Mutating an antibody Fv against DivK

The target was DivK, a bacterial response regulator involved in polar differentiation. The site lay across helices and a neighbouring loop, where hydrophobic side chains sat beside a row of glutamates.

Target sequence: MIENKLVIAVVDDDSRLLESMEDLLESTGYMARCFSSPVSLLTRGLGGIDLVITDIGMPDINGFELREIVQEVRPDIPVFLITGRHEIADQERAQGITGFFRKPFDGQALLAAIGEALHKRRMEGGHEN

Starting Fv: VH: QITLKESGPTLVKPTQTLTLTCTFSGFSFSDPTVKISWIRQPPGKALEWLASIWSFDLNVNNPSLKSRLTVTKDTSKNQVVLTMTNMDPVDTATYYCAREPLEWSQPREKGIWGQGTLVTVSS VL: DIQMTQSPSSLSTSVGDRVTITCRASQDINKKLAWYQQKPGKAPKLLIYAASSLESGVASRFSGSGSGTDFTFTISSLQPEDVATYFCQQRRGGTKTFGQGTKLEIK

Modelled complex:
Amino acid sequence: MIENKLVIAVVDDDSRLLESMEDLLESTGYMARCFSSPVSLLTRGLGGIDLVITDIGMPDINGFELREIVQEVRPDIPVFLITGRHEIADQERAQGITGFFRKPFDGQALLAAIGEALHKRRMEGGHEN
Amino acid sequence: QITLKESGPTLVKPTQTLTLTCTFSGFSFSDPTVKISWIRQPPGKALEWLASIWSFDLNVNNPSLKSRLTVTKDTSKNQVVLTMTNMDPVDTATYYCAREPLEWSQPREKGIWGQGTLVTVSS
Amino acid sequence: DIQMTQSPSSLSTSVGDRVTITCRASQDINKKLAWYQQKPGKAPKLLIYAASSLESGVASRFSGSGSGTDFTFTISSLQPEDVATYFCQQRRGGTKTFGQGTKLEIK
């Protein structure tokens, strides 16, 4: 009947980055849902979202806080963190977090990481197979 | 300056619906990082998390009680309301509401709990 | 549903002694583990979050360690005001399960 593409939410307060990410993700066959703030994503709700990509340095709710909220509400969806800063504190806080990227990032490396995370999610959801 | 207080009936009969209100001050849901949780503790037993609610309408309920729990909020009154259906004597407990901080906030704020209210379910 | 098994259930020791309490999760919770202190008639107080991070204003004699399924809470030198029941809580999504508690007394 209708085949749903996997939905990737992208959260960044930079509208030009959102446009770039939308183009990249949709050219690969994903549906991109772009949000200029964490509050706009959380107000929309997490239904139908398969992966979240978020900037760290955002007002009101930072990317680490957003990741925590998403993991509590929807532990099944992966959250990737992106930073445009070379701050040591962000790198240290991100130790052990899968899906951490610095701007500018390699689009192919990002797409590969997304594919791996979504594949792993399907395997875990298909428990015992 | 941050306070939470639970209010509602202290005695409920089996099968009745319990409604508890958490009234808080010193913060509000205008802060999008605010999370209010309901936790209970039967006498002499472990704590049991019931539900959490944020300023946005995302709720997480304990799966073992999911069909019995509803959590709502009234942001204009700084209140969160717990509704729990089909009460049973095993639901006798002290019920707490709490503001639970996010682990990844900087600076991280302290968690603050209400004093709790004992609800007895007895025929 | 993630079960938390805490041991011992009770402990009696002397001021100045080292206290160790353990918690085991039924499945991997990474470092999503908190430790609470509860004194009689009072609400619980958070001491440690993320397995090893000390809550603001909590004395440095309290510490936590562990990852995965096995976690340890330590009081390096017991003080009289530390008499309480201690609980662990797993914070991996959904269920937020608590351990059954360890009652700590001074003999």

Every structure and outcome here came from computation, and none was measured in an experiment. Residues are numbered sequentially along each chain, without an antibody numbering scheme. Binder residues carry VH or VL, and all others belong to DivK.

In the starting model, VH W54, VH F56 and VH L58 of CDR-H2 covered the hydrophobic patch formed by L42, I69 and V73. CDR-H3 lay against E65 and E68, while VH K35 and VL K96 formed salt bridges with E72. Each variant was made from the best design so far, called the reference, and compared with it.

VH T33→R, in CDR-H1, was expected to raise affinity for the target. The threonine had only grazed D60, I61 and E65, whereas the arginine rested against E65. A positive charge suits this acidic neighbourhood, although the gain may have come simply from a side chain long enough to reach the glutamate. This variant became the reference.

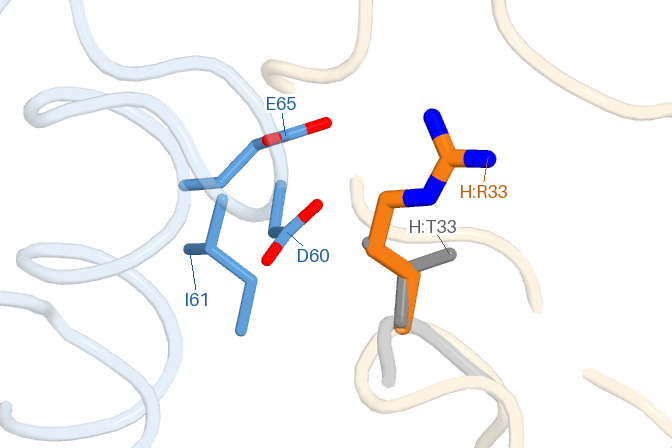
VH T33→R beside D60, I61 and E65, with the old side chain in gray, the new one in orange and target residues in blue. Throughout, dashed lines are the polar contacts of just the one model drawn; a bond that most other predictions lack is treated as absent in the text.

The VH S55→F mutation, in CDR-H2, was predicted to be neutral for binding. Neither serine nor phenylalanine kept a steady hold on DivK, so the ring apparently found nothing to cover. Its neighbour VH F56 gained contact with I61, but the reference stayed as it was.

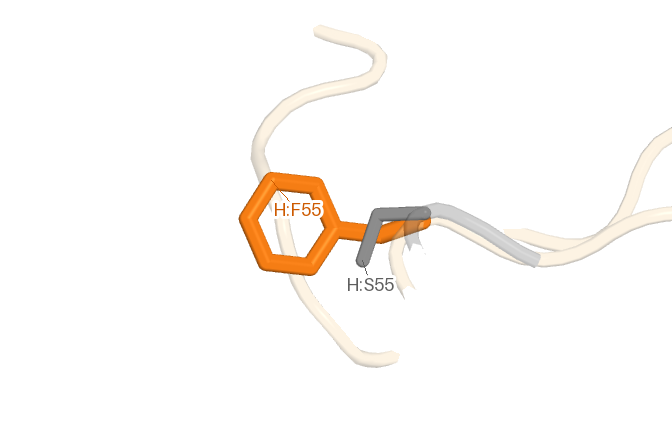
VH S55→F, with no target residue close enough to be drawn.

VH R33→I with VH V60→I, when compared with the reference, produced far looser predicted binding. VH I33 leaned on I61 instead of E65. In CDR-H2, VH I60 touched E72 as well as the valine's partner V73, while VH W54 lost V73. Giving up E65 was a plausible cause, but the effects of the two mutations could not be separated. Neither was kept.

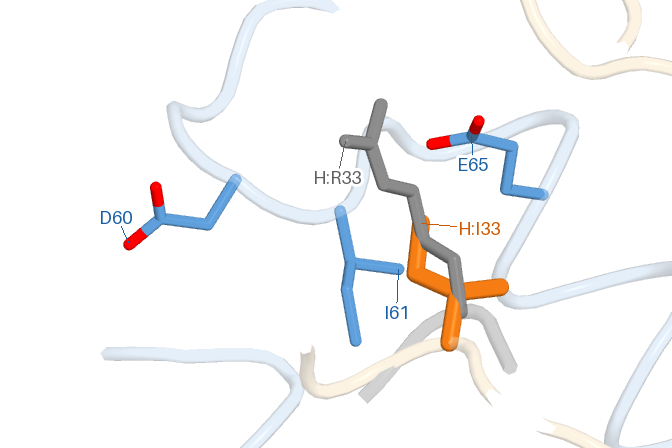
VH R33→I with target residues D60, I61 and E65.

There was reason to expect that VH L58→D with VH L102→V made binding much weaker. VH L58 had sat against L42 and V73, and VH L102, in CDR-H3, against E65, E68 and I69. The variant could not be placed reliably on DivK, so its contacts were unknown. A carboxylate is costly to bury on a hydrophobic patch, and valine has less reach than leucine, so either mutation might have contributed. Both were dropped.

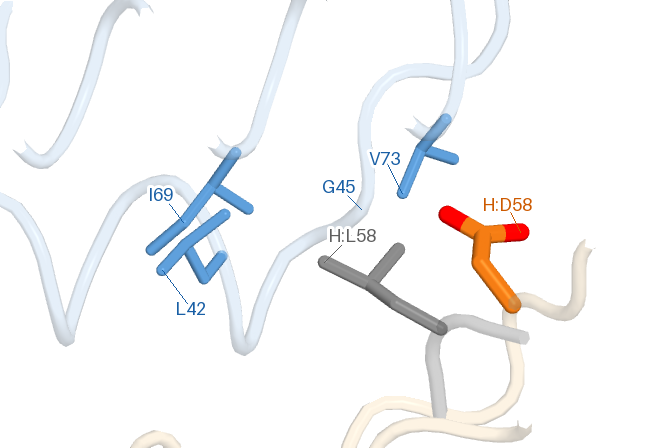
VH L58→D with target residues L42, G45, I69 and V73.

The VH V60→A mutation did not appreciably alter computed affinity. The valine had touched V73, and the alanine touched E72 instead. This suggested that the valine's hydrophobic contact contributed little or was easily replaced. The reference kept its valine.

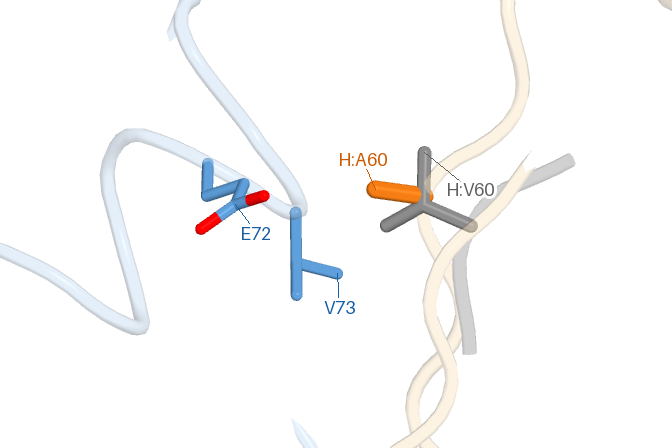
VH V60→A with target residues E72 and V73.

The VH S105→L variant was predicted to bind far less strongly than the reference. This CDR-H3 serine had nestled against E65 and hydrogen-bonded to it. Leucine, which has no hydroxyl, hardly reached the glutamate, and VH Q106 also stopped packing against R93. The position probably needed a small polar group, and the serine stayed.

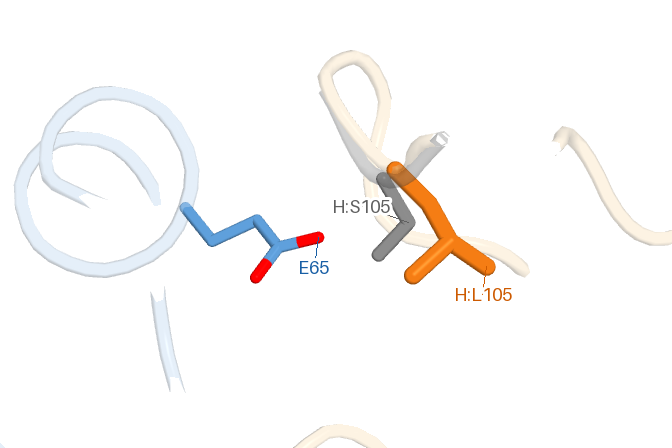
VH S105→L with target residue E65.

VH L58→W with VL R92→H was expected to leave affinity about the same. The tryptophan kept the leucine's contacts with L42 and V73, spread onto G45, L46 and I69, and hydrogen-bonded to the L42 backbone. However, VH W54 lost I69, and in CDR-L3 the histidine gave up the arginine's faint contact with H127, E128 and N129. Gains and losses may have cancelled, and the pair was not carried forward.

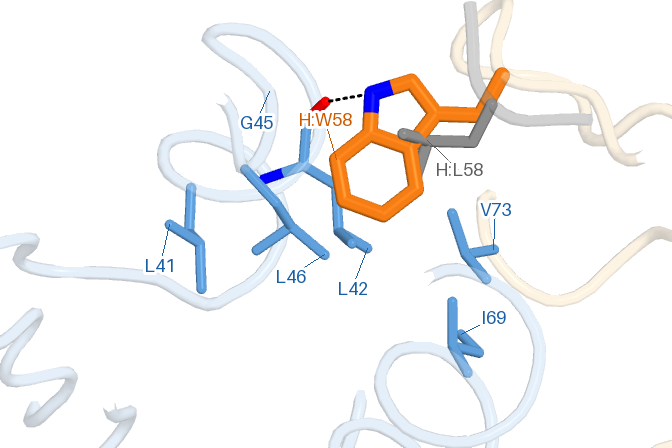
VH L58→W with target residues L41, L42, G45, L46, I69 and V73.

For VH F56→Y, the computed verdict was neutral. In the reference the phenylalanine lay against L42, and the tyrosine lay against both L42 and I69. The shared aromatic ring seemed to do the work, since the added hydroxyl formed no hydrogen bond with the target. The phenylalanine was retained.

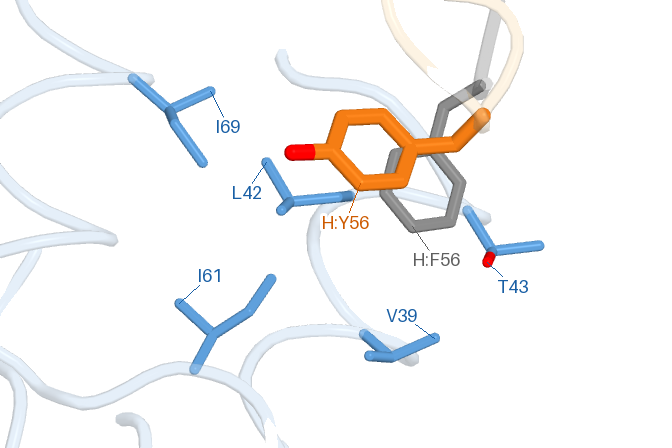
VH F56→Y with target residues V39, L42, T43, I61 and I69.

VH R33→N, set against the reference, gave much looser modelled binding. The arginine had pressed against E65, but the asparagine variant yielded no trustworthy pose, so contacts could not explain the result. Like threonine, asparagine may have been too short to engage the glutamate. The arginine stayed.

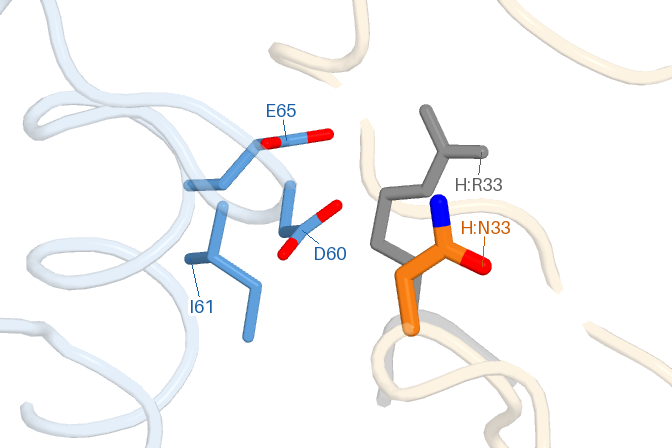
VH R33→N with target residues D60, I61 and E65.

There was reason to expect that VH R33→L with VL R92→G made binding neither stronger nor weaker. The leucine preserved contact with E65 and added I61, which VH F56 also reached. The glycine lost only a glancing contact with the target's C-terminal tail. Although the pairing limited the inference, reaching E65 appeared to matter more than charge at VH position 33: arginine and leucine packed there, whereas threonine and isoleucine did not. The reference was unchanged.

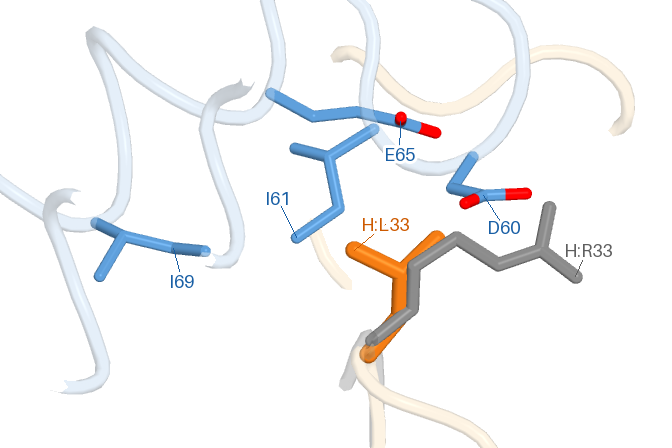
VH R33→L with target residues D60, I61, E65 and I69.

Together, VH P32→F and VH L58→V did not noticeably change predicted affinity. In CDR-H1, the phenylalanine kept the proline's contacts with V39 and I61 and extended to L42. The valine held V73 but let go of L42, and VH W54 lost I69. One loop may have covered what the other uncovered. Neither mutation was adopted.

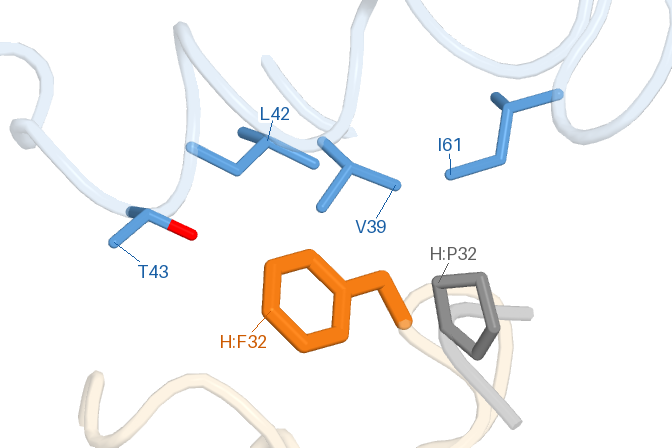
VH P32→F with target residues V39, L42, T43 and I61.

The VH W104→R variant was modelled as binding less strongly than the reference. This CDR-H3 tryptophan had lain against F64, E68, R93 and I97, with backbone hydrogen bonds to E68 and R93. The arginine kept F64 and formed a salt bridge with E92, but it sat near the like-charged R67, and VH Q106 lost its packing against R93. The new ion pair apparently could not replace a broad aromatic surface, and the tryptophan stayed.

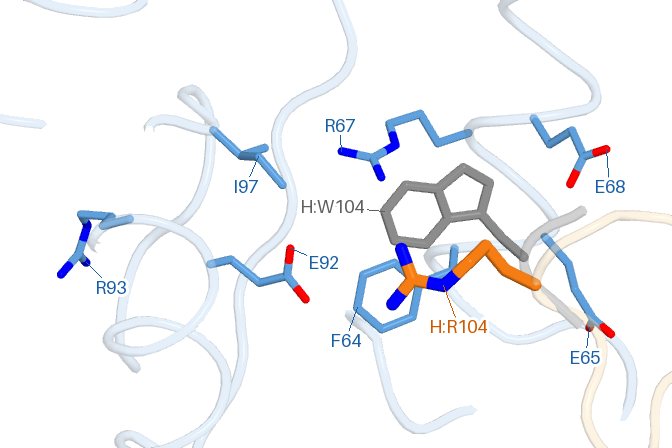
VH W104→R with target residues F64, E65, R67, E68, E92, R93 and I97.

VH V60→L with VH E103→N was expected to raise affinity. The leucine touched E72 where the valine had touched V73. In CDR-H3, the glutamate had packed against E68 and made a backbone hydrogen bond to it, at the price of holding like charges close together. The neutral asparagine lay against E65 instead.

The pose also shifted. VH R33 gained a hydrogen bond to the D60 backbone, VH P32 moved from I61 to D60, and VH F56 reached I61, while VH L102 lost E68 and VH W104 lost F64. Relief of charge repulsion was a reasonable explanation, but neither mutation was tested alone. Both entered the new reference.

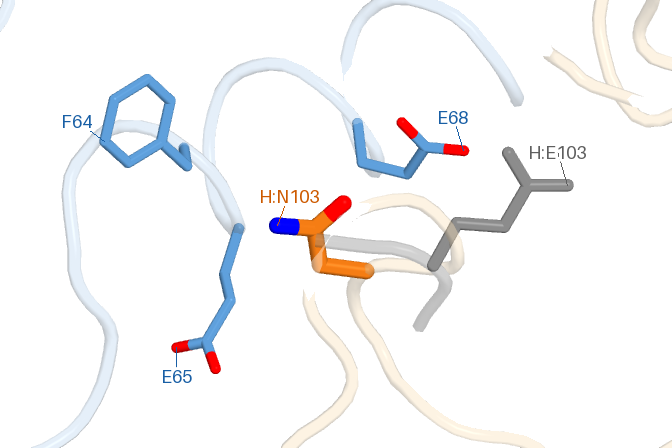
VH E103→N with target residues F64, E65 and E68.

The VH L60→N mutation was predicted to stabilize binding. Like the leucine, the asparagine rested on E72, but its amide also hydrogen-bonded to that residue's backbone. None of the aliphatic side chains tried here could offer that bond, which probably accounted for the gain. This variant became the reference.

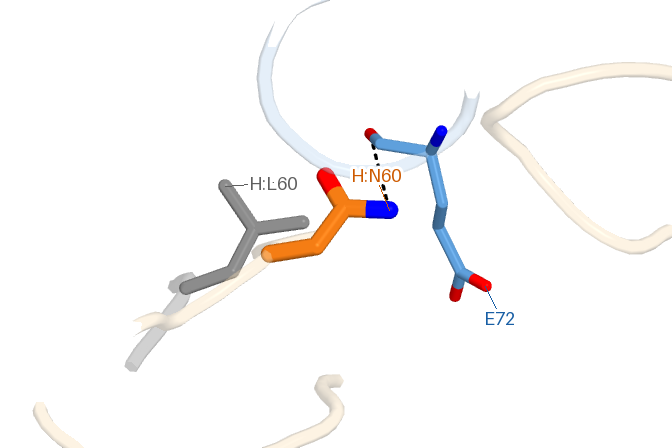
VH L60→N with target residue E72.

VL K32→G, when compared with that reference, produced looser predicted binding. This CDR-L1 lysine, which had hydrogen-bonded to Q71 at the start, by now formed a salt bridge with E68. Glycine made no lasting contact. VH W104 gained packing and a backbone hydrogen bond with E68, but these seemingly did not make up for the lost charge pair. The lysine was kept.

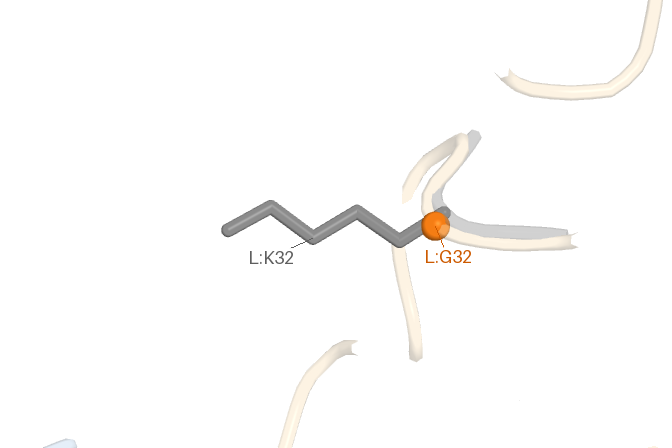
VL K32→G, with the old binder laid onto the new pose and no target residue close enough to be drawn.

The best design overall carried VH T33→R, VH V60→N (by way of leucine) and VH E103→N. It was predicted to bind far better than the starting Fv, and its interface was modelled with confidence.

Final Fv: VH: QITLKESGPTLVKPTQTLTLTCTFSGFSFSDPRVKISWIRQPPGKALEWLASIWSFDLNNNNPSLKSRLTVTKDTSKNQVVLTMTNMDPVDTATYYCAREPLNWSQPREKGIWGQGTLVTVSS VL: DIQMTQSPSSLSTSVGDRVTITCRASQDINKKLAWYQQKPGKAPKLLIYAASSLESGVASRFSGSGSGTDFTFTISSLQPEDVATYFCQQRRGGTKTFGQGTKLEIK

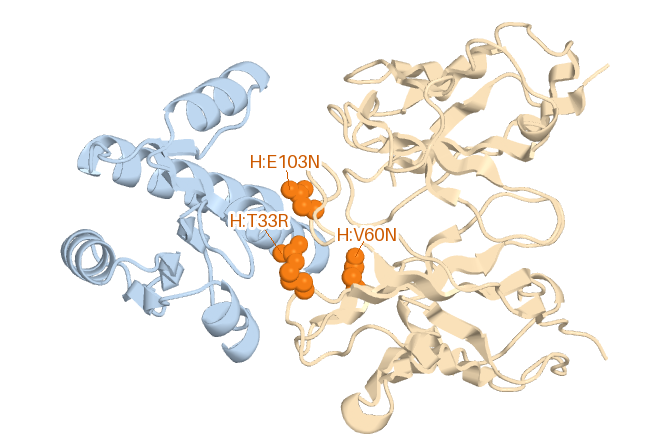
The whole final complex, with DivK in pale blue, the binder in pale orange and the side chains that differ from the start as orange spheres.

Taken together, the predictions favored a binder that met DivK's glutamates with positive or neutral polar groups. In the final model, VH R33 and VH R108 formed salt bridges with E65 and hydrogen bonds to the loop backbone around D60. VL K32 paired with E68, and VH K35 and VL K96 with E72, whose backbone gave VH N60 a hydrogen-bond partner. The adjoining hydrophobic surface of V39, L42, I61, I69 and V73 suited the aromatic and aliphatic side chains of VH P32, VH W54, VH F56, VH L58 and VH L102, although variants with extra bulk there brought no predicted gain.

The predictions also favored keeping the aromatic VH W104 and the small, polar VH S105, though both were tested before the pose shifted and neither was among the final contacts. They argued against short side chains at VH position 33 and against removing VL K32. More tentatively, because the evidence came from paired mutations, they disfavored an acidic residue facing either E68 or the hydrophobic patch.